Q: The target is a DUF4189 domain-containing protein from Nocardia.

Target sequence: MIAATGCALAISAPAAQAKPYNYGAIALSTSTGLIGYSYDYPDSSSAQARAVRSCGASDCETVVWFANGCGAVAYSNRTGNYSWAYAASRRSAQSKALSYNNSDAYIVHWNCTSNHG

Starting minibinder: MVELRIYRDPRSGDLVASIRLANGRWLPAVIDKDASEEQQASAREDAKRRARRYGGAGARIIDEDEV

The two are predicted to dock like this:
């Protein structure tokens, strides 16, 4: 035990795991279904611009941005309805996106910032 | 034709901004009630901008949360 040179380091607690600059976004083209996304950007504006830039269609626009959290997009094949949500956790974001869509909907994209709940 | 309705879900407290397109399809957006004021305000503004993009001058916006 005492020969374990790393024991004391585990107790130091990573105080440097601060949470500023943790913005993300999801952009969507409702005409094509193309999606762009971003995470761990320093502000919501830059996160949104990156998501749109990576989406690849002329009608792409950010549908959700998030700070220290997650976004999700759901789609219903039966109706063509898209829905999206923000929440602090992946499970919550996915659940919210699905619960407001049709019963056949499924998650087509989700992503989180590194320091999400 | 295009209609945006913004409201709080009474069960969860979440902010819901749902766009109904001219063809009757829905695009619900859901923001967790514990999201920052900035996130909620931005979501509300983004939804309004999106509705106007879809429906132009004819887009109807009903924001039940602001009143």
């Amino acid at each position: 035990m005492i020969a374990a040179t790393g024991c004391a380091l585990a107790i130091s607690a990573p105080a440097a795991q601060a949470k500023p600059y943790n913005y993300g976004a999801i952009a969507l083209s409702t005409s094509t279904g193309l999606i762009g996304y971003s995470y761990d950007y320093p502000d919501s504006s830059s996160a949104q611009a990156r998501a749109v830039r990576s989406c690849g269609a002329s009608d792409c626009e950010t549908v959700v941005w998030f700070a220290n959290g997650c976004g999700a997009v759901a789609y219903s094949n039966r109706t063509g309805n898209y829905s999206w949500a923000y929440a602090a956790s992946r499970r919550s974001a996915q659940s919210k996106a699905l619960s407001y869509n049709n019963s056949d909907a499924y998650i087509v994209h989700w992503n989180c910032t590194s320091n999400h709940g | 034709m295009v209609e945006l309705r913004i409201y709080r879900d009474p069960r969860s407290g979440d902010l819901v901004a749902s766009i109904r397109l001219a063809n009757g399809r829905w695009l619900p957006a859901v923001i967790d009630k514990d999201a920052s004021e900035e996130q909620q305000a931005s979501a509300r503004e983004d939804a309004k901008r999106r509705a106007r993009r879809y429906g132009g001058a004819g887009a109807r916006i009903i924001d039940e949360d602001e009143v």

All structures and outcomes here are computed predictions, not measurements.

What happens with leucine in place of the binder's Trp26?

A: The replacement is predicted to be beneficial and becomes the baseline. Both residues hydrogen-bond to target Asn81 through their backbone, so that contact does not explain the gain. Binder Arg25 adds a hydrogen bond to the backbone of target Thr30, which may contribute.

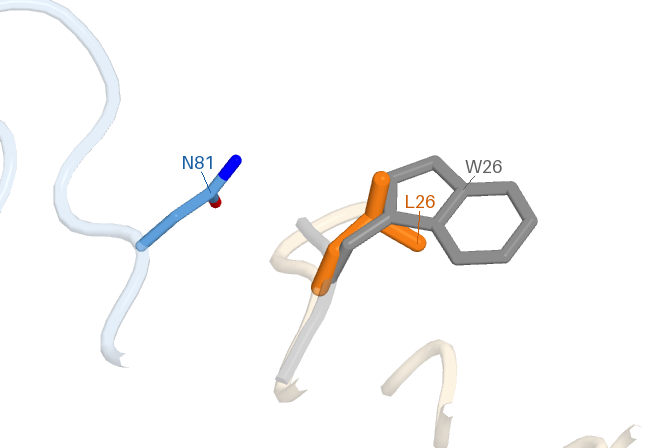
Leucine (orange) in place of Trp26 (gray), with target Asn81 (blue). Dashes in these pictures mark polar contacts in a single prediction; the text follows the consensus of the predictions, so the two can differ.

Q: What about leucine in place of Ala29?

A: It underperforms in silico, so alanine stays. Either side chain rests against target Trp84, but binder Arg25 loses its bond to target Thr30. The extra bulk may shift how this binder strand sits.

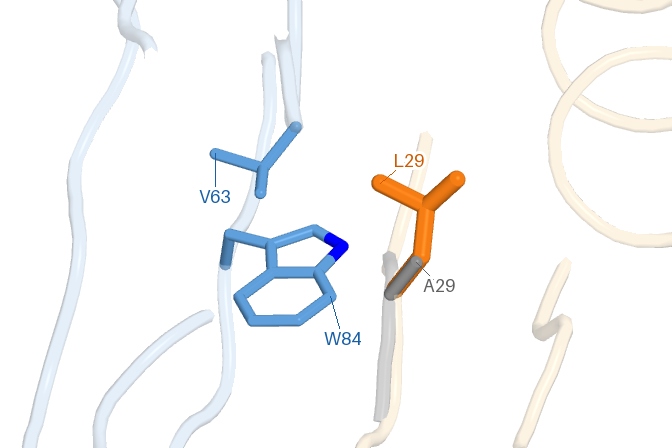
Leucine in place of Ala29, with target Val63 and Trp84.

Q: And tryptophan in place of Pro28, with methionine in place of Gln39?

A: The design is more likely to bind, by the model, and both enter the baseline. Unlike proline, tryptophan has a backbone NH, and it adds strand pairing with target Tyr82, plus a hydrogen bond to the backbone of target Tyr100. Methionine keeps target Trp65 and Tyr86 and also reaches Phe66. Some packing is lost elsewhere, and neither replacement can take sole credit.

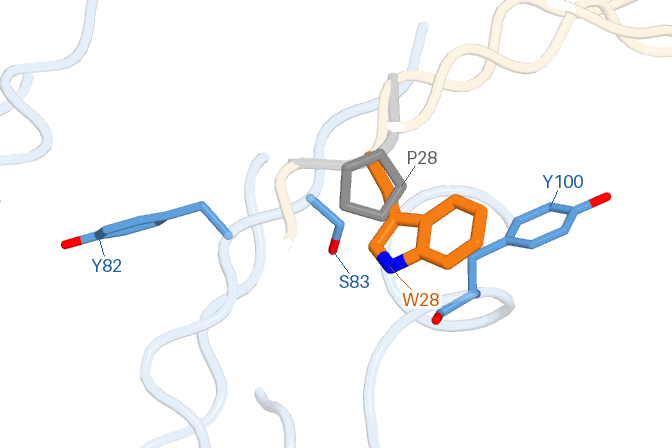
Tryptophan in place of Pro28, with target Tyr82, Ser83 and Tyr100.

Q: How does asparagine in place of Trp28 fare?

A: It outperforms the baseline in silico and is kept. Asparagine gives up packing against target Tyr100 but retains the hydrogen bonds, while binder Leu26 and Leu27 settle against target Asn81 and Tyr82, respectively. A compact polar residue may let the paired strands fit more closely.

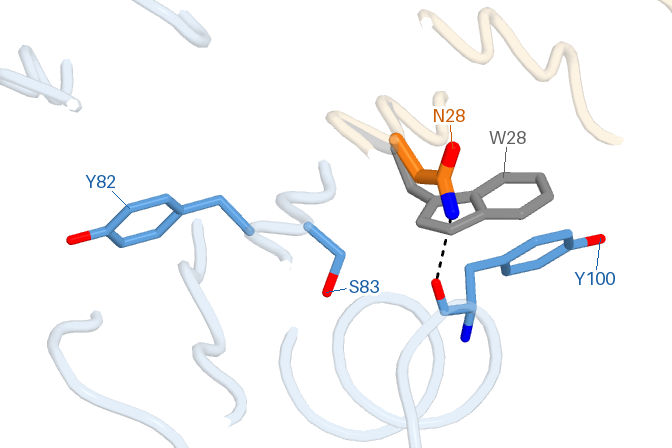
Asparagine in place of Trp28, with target Tyr82, Ser83 and Tyr100.

Q: What comes of tryptophan in place of both Val30 and Asp32?

A: The pair is predicted to be strongly deleterious and is dropped. The binder adopts a different pose, with these positions leaving their backbone partners, target Trp84 and Tyr86, for the target loop from Thr79 to Asn81. Two large rings probably cannot fit the original arrangement.

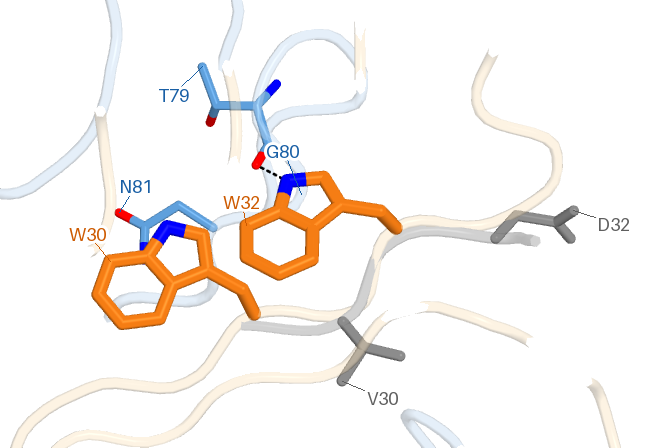
Tryptophan in place of Val30 and Asp32, with the old binder overlaid on the new pose beside target Thr79, Gly80 and Asn81.

Q: Take histidine in place of Arg25, leucine in place of Asn28 and tyrosine in place of Arg50. What follows?

A: Binding is far less likely, by the model, and the baseline stands. Histidine still touches target Gly80, but leucine loses the hydrogen bond to target Tyr100. Tyrosine gives up the salt bridge to target Glu61 and the contacts with target Thr62 and Trp84. These polar losses are plausible causes, though the round cannot separate them.

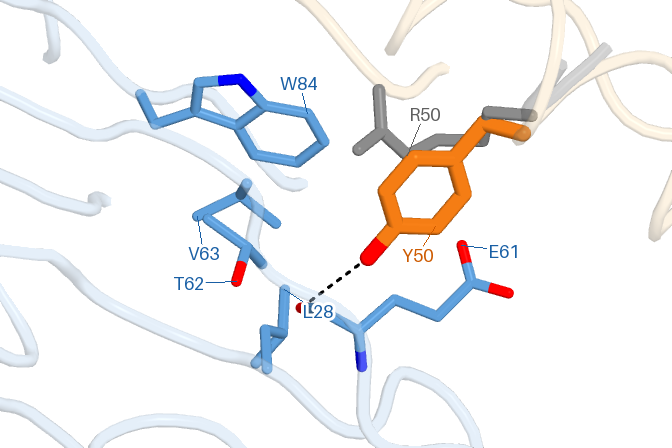
Tyrosine in place of Arg50, with the target's own Leu28, Glu61, Thr62, Val63 and Trp84.

Q: What does lysine in place of Asp32 do?

A: It underperforms by a wide margin in silico, so aspartate remains. Lysine gains a hydrogen bond to target Ser92 but loses the salt bridge to target Lys96 and the backbone pairing with target Tyr86. Nearby packing also thins. Repulsion between the two lysines may pry this end of the strand away.

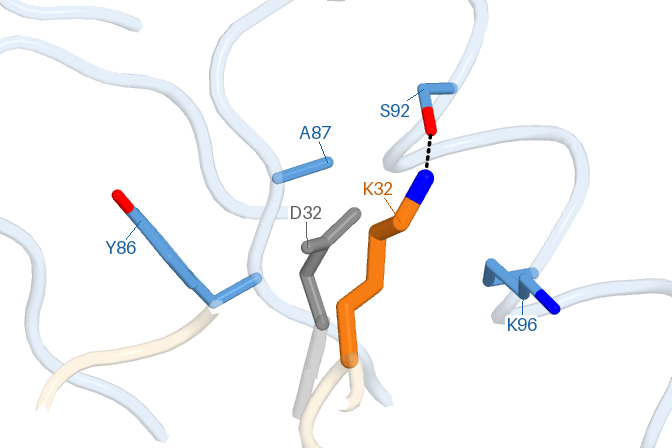
Lysine in place of Asp32, with target Tyr86, Ala87, Ser92 and Lys96.

Q: How about phenylalanine in place of Tyr7, serine in place of Ala29 and lysine in place of Arg44?

A: Together they are predicted to be beneficial, and all join the baseline. Phenylalanine lies against target Tyr100, which the tyrosine only grazes. Serine stays small and adds a hydrogen bond to target Trp84. Position 44 has no lasting target contact either way, so the other two are likelier contributors.

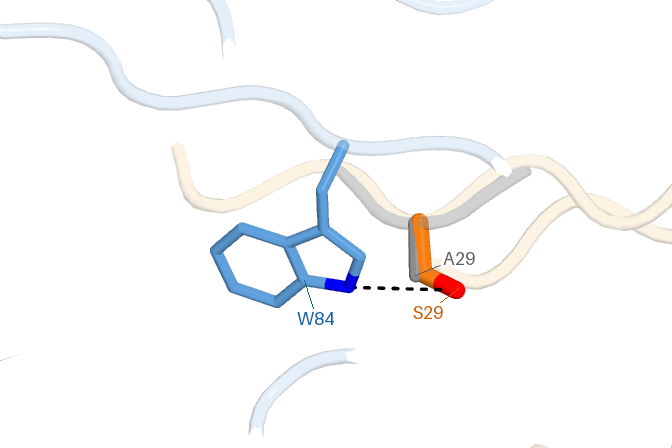
Serine in place of Ala29, with target Trp84.

Q: And alanine in place of Asp9, with isoleucine in place of Asp14?

A: The design is much less likely to bind, by the model, so neither is kept. Binder Asp9 hydrogen-bonds to target Tyr100, and binder Asp14 forms a salt bridge with target Lys96, whereas neither nonpolar substitute holds a contact. Binder Val30 also loses its pairing with target Tyr86, suggesting that these polar contacts help steady the strand.

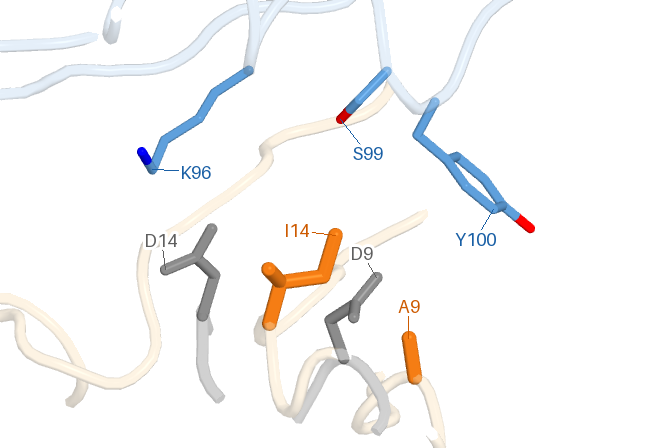
Isoleucine in place of Asp14 and alanine in place of Asp9, with target Lys96, Ser99 and Tyr100.

Q: What is the effect of threonine in place of Ala35?

A: It is predicted to be deleterious, and alanine stays. Both touch target Tyr86, so the contacts leave the result unexplained. A branched side chain may fit less comfortably between the binder loop and that ring.

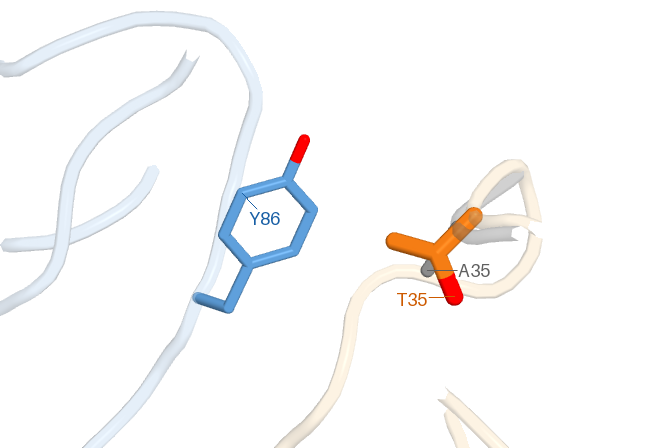
Threonine in place of Ala35, with target Tyr86.

Q: And threonine in place of Leu26?

A: The prediction is neutral, and the baseline keeps leucine. Threonine preserves the backbone bonds to target Asn81 and Tyr82, and trades packing against that asparagine for another hydrogen bond. The backbone seems to do most of the work here.

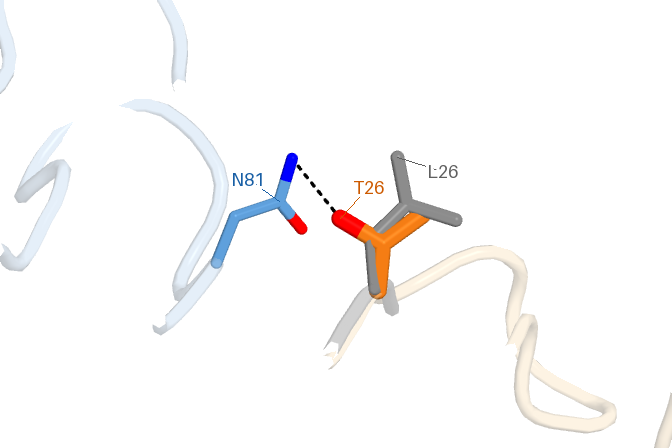
Threonine in place of Leu26, with target Asn81.

Q: What about glutamine in place of both Leu26 and Met39?

A: The design is about as likely to bind, by the model, and is not adopted. Position 26 keeps its contacts. Position 39 loses target Phe66 but still lies against target Trp65 and Tyr86, which suggests that reaching the extra ring is optional.

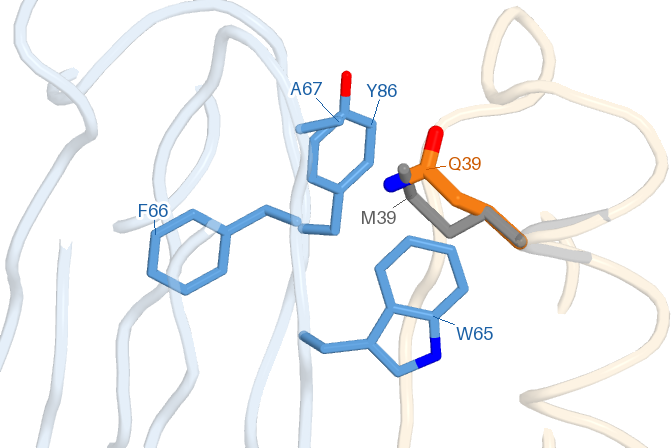
Glutamine in place of Met39, with target Trp65, Phe66, Ala67 and Tyr86.

Q: How does the round go with methionine in place of Asp14 and histidine in place of Asn28?

A: It greatly underperforms in silico, leaving the baseline unchanged. Methionine touches target Lys96 but cannot form the salt bridge. Histidine keeps asparagine's hydrogen bonds and adds packing against target Tyr100. As in the earlier round that removes Asp14, binder Val30 unpairs from target Tyr86 and binder Arg25 loses packing. That points toward the missing charge, without clearing histidine.

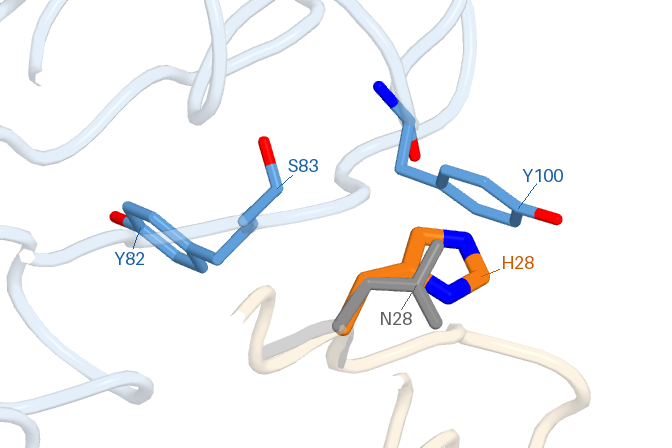
Histidine in place of Asn28, with target Tyr82, Ser83 and Tyr100.

Q: What happens with glutamate in place of Val30?

A: It is predicted to be neutral, so valine stays. Glutamate retains backbone pairing with target Trp84 and Tyr86 and packing against target Lys96 and Tyr100, without forming a salt bridge. Contact with target Ala85 and binder Ser29's hydrogen bond both disappear, apparently at little net cost.

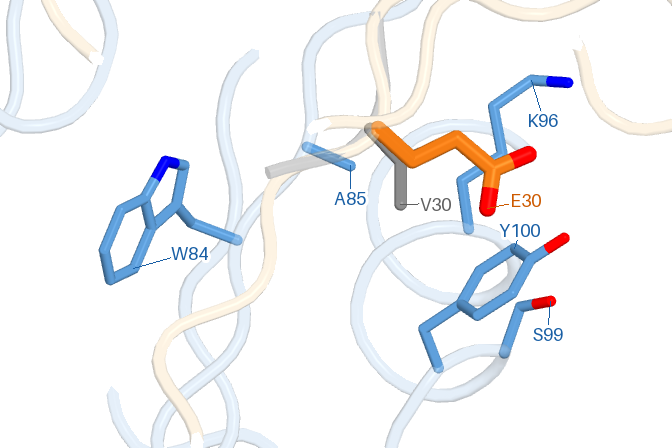
Glutamate in place of Val30, with target Trp84, Ala85, Lys96, Ser99 and Tyr100.

Q: And glutamine in place of both Asn28 and Val30, plus tryptophan in place of Met39?

A: This combination is far less likely to bind, by the model, and is discarded. The baseline residues supply strand pairing and packing against the target's aromatic rings. With the replacements, the binder has no reliably predicted placement, so contacts cannot show which is responsible.

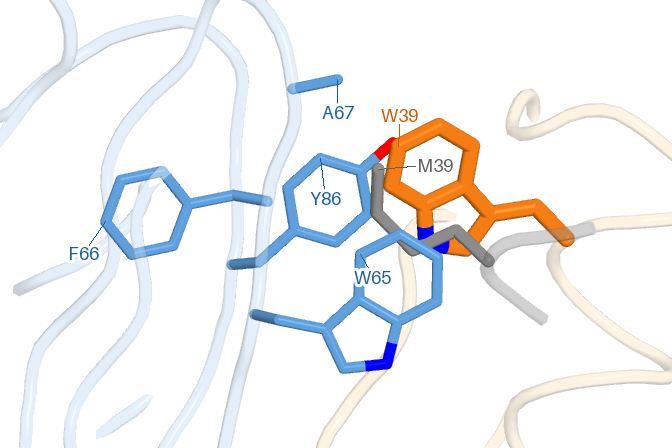
Tryptophan in place of Met39, with target Trp65, Phe66, Ala67 and Tyr86.

Q: What of tryptophan in place of Leu26, proline in place of Asn28 and arginine in place of Tyr54?

A: They are predicted to be strongly deleterious, and none is kept. Positions 26 and 28, back at their starting residues, both lose backbone pairing with target Tyr82, and binder Arg25 loses its hold on target Thr30 and Tyr82. Position 54 still hydrogen-bonds to target Thr30. Proline's missing NH plausibly frays the pairing, although it is not tested alone.

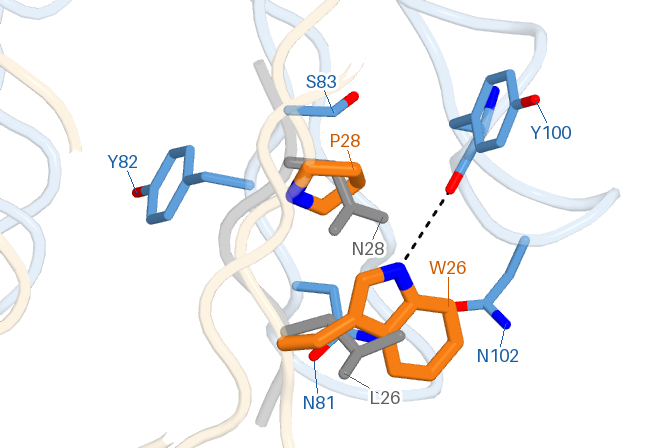
Proline in place of Asn28 and tryptophan in place of Leu26, with target Asn81, Tyr82, Ser83, Tyr100 and Asn102.

Q: How does glutamine in place of both Arg25 and Asp32 compare?

A: It roughly matches the baseline in silico and is not carried forward. Position 25 keeps only its bond to target Gly80. Position 32 loses the salt bridge to target Lys96, but stays paired with target Tyr86 and bonds to the backbone of target Ala88. Compared with lysine there, this suggests that keeping the pairing and avoiding positive charge matter more than the salt bridge.

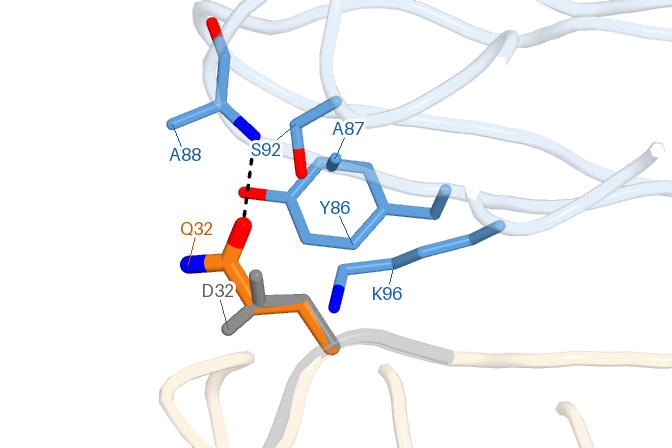
Glutamine in place of Asp32, with target Tyr86, Ala87, Ala88, Ser92 and Lys96.

Q: What about glutamine in place of Met1, arginine in place of Leu26 and aspartate in place of Ser42?

A: The set is predicted to be neutral, and the baseline holds. Position 1 makes no persistent target contact. Arginine loses packing against target Asn81 but keeps the backbone bonds, and aspartate, like serine, hydrogen-bonds to target Trp65.

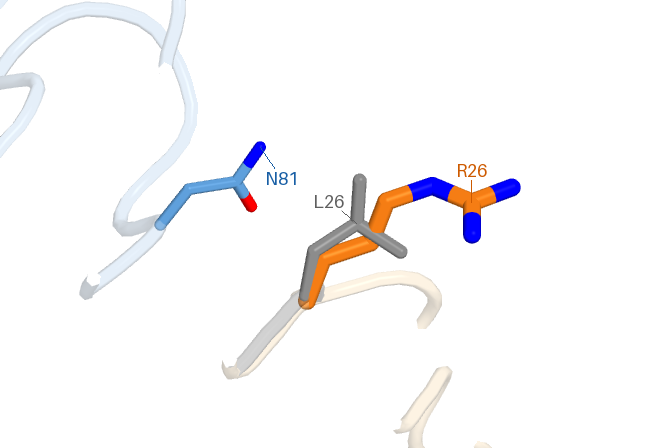
Arginine in place of Leu26, with target Asn81.

Q: And glutamate in place of Asp14, alanine in place of Ser29 and glutamate in place of Arg53?

A: Binding is less likely, by the model, so these are dropped. Position 14 keeps its salt bridge to target Lys96, though binder Asp32 loses its own. Alanine forfeits the hydrogen bond to target Trp84, and position 53 swaps a salt bridge with target Glu61 for a like charge beside it. Any of these could contribute, and a new bridge from binder Arg49 to that glutamate apparently does not compensate.

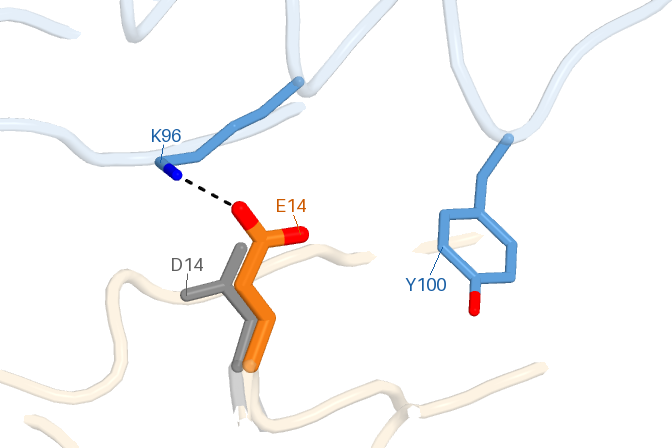
Glutamate in place of Asp14, with target Lys96 and Tyr100.

Q: Which design comes out best overall?

A: The best in silico is: MVELRIFRDPRSGDLVASIRLANGRLLNSVIDKDASEEMQASAKEDAKRRARRYGGAGARIIDEDEV

It carries phenylalanine in place of Tyr7, leucine in place of Trp26, asparagine in place of Pro28, serine in place of Ala29, methionine in place of Gln39 and lysine in place of Arg44. By the model, it is far more likely to bind than the starting design, and its interface is confidently predicted.

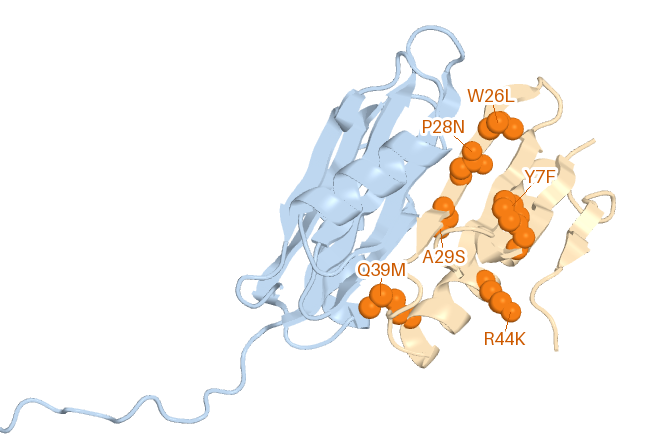
The whole final complex, with the target pale blue, the binder pale orange and side chains that differ from the start as orange spheres.

Q: What does this target want from a binder?

A: The predictions favor a binder backbone, across positions 26 to 32, that pairs with target Tyr82, Trp84 and Tyr86. Along it they favor asparagine at 28 and a small residue such as serine at 29. Position 26 tolerates varied side chains, though leucine beats tryptophan. Position 30 accepts valine or glutamate, and 32 accepts aspartate or glutamine.

Around that strand, the favored design meets target Lys96 with Asp14, target Tyr100 with Phe7 and Asp9, and target Glu61 with Arg50 and Arg53, though the evidence for these comes from combined replacements. Alanine at binder position 35 suits target Tyr86, and methionine or glutamine at 39 suits target Trp65 and Tyr86.

The predictions disfavor leucine at 29, threonine at 35, lysine at 32 and tryptophans at 30 and 32 together. They also disfavor combinations that put proline at 28, remove the acid at 14 or take away a positive charge facing target Glu61.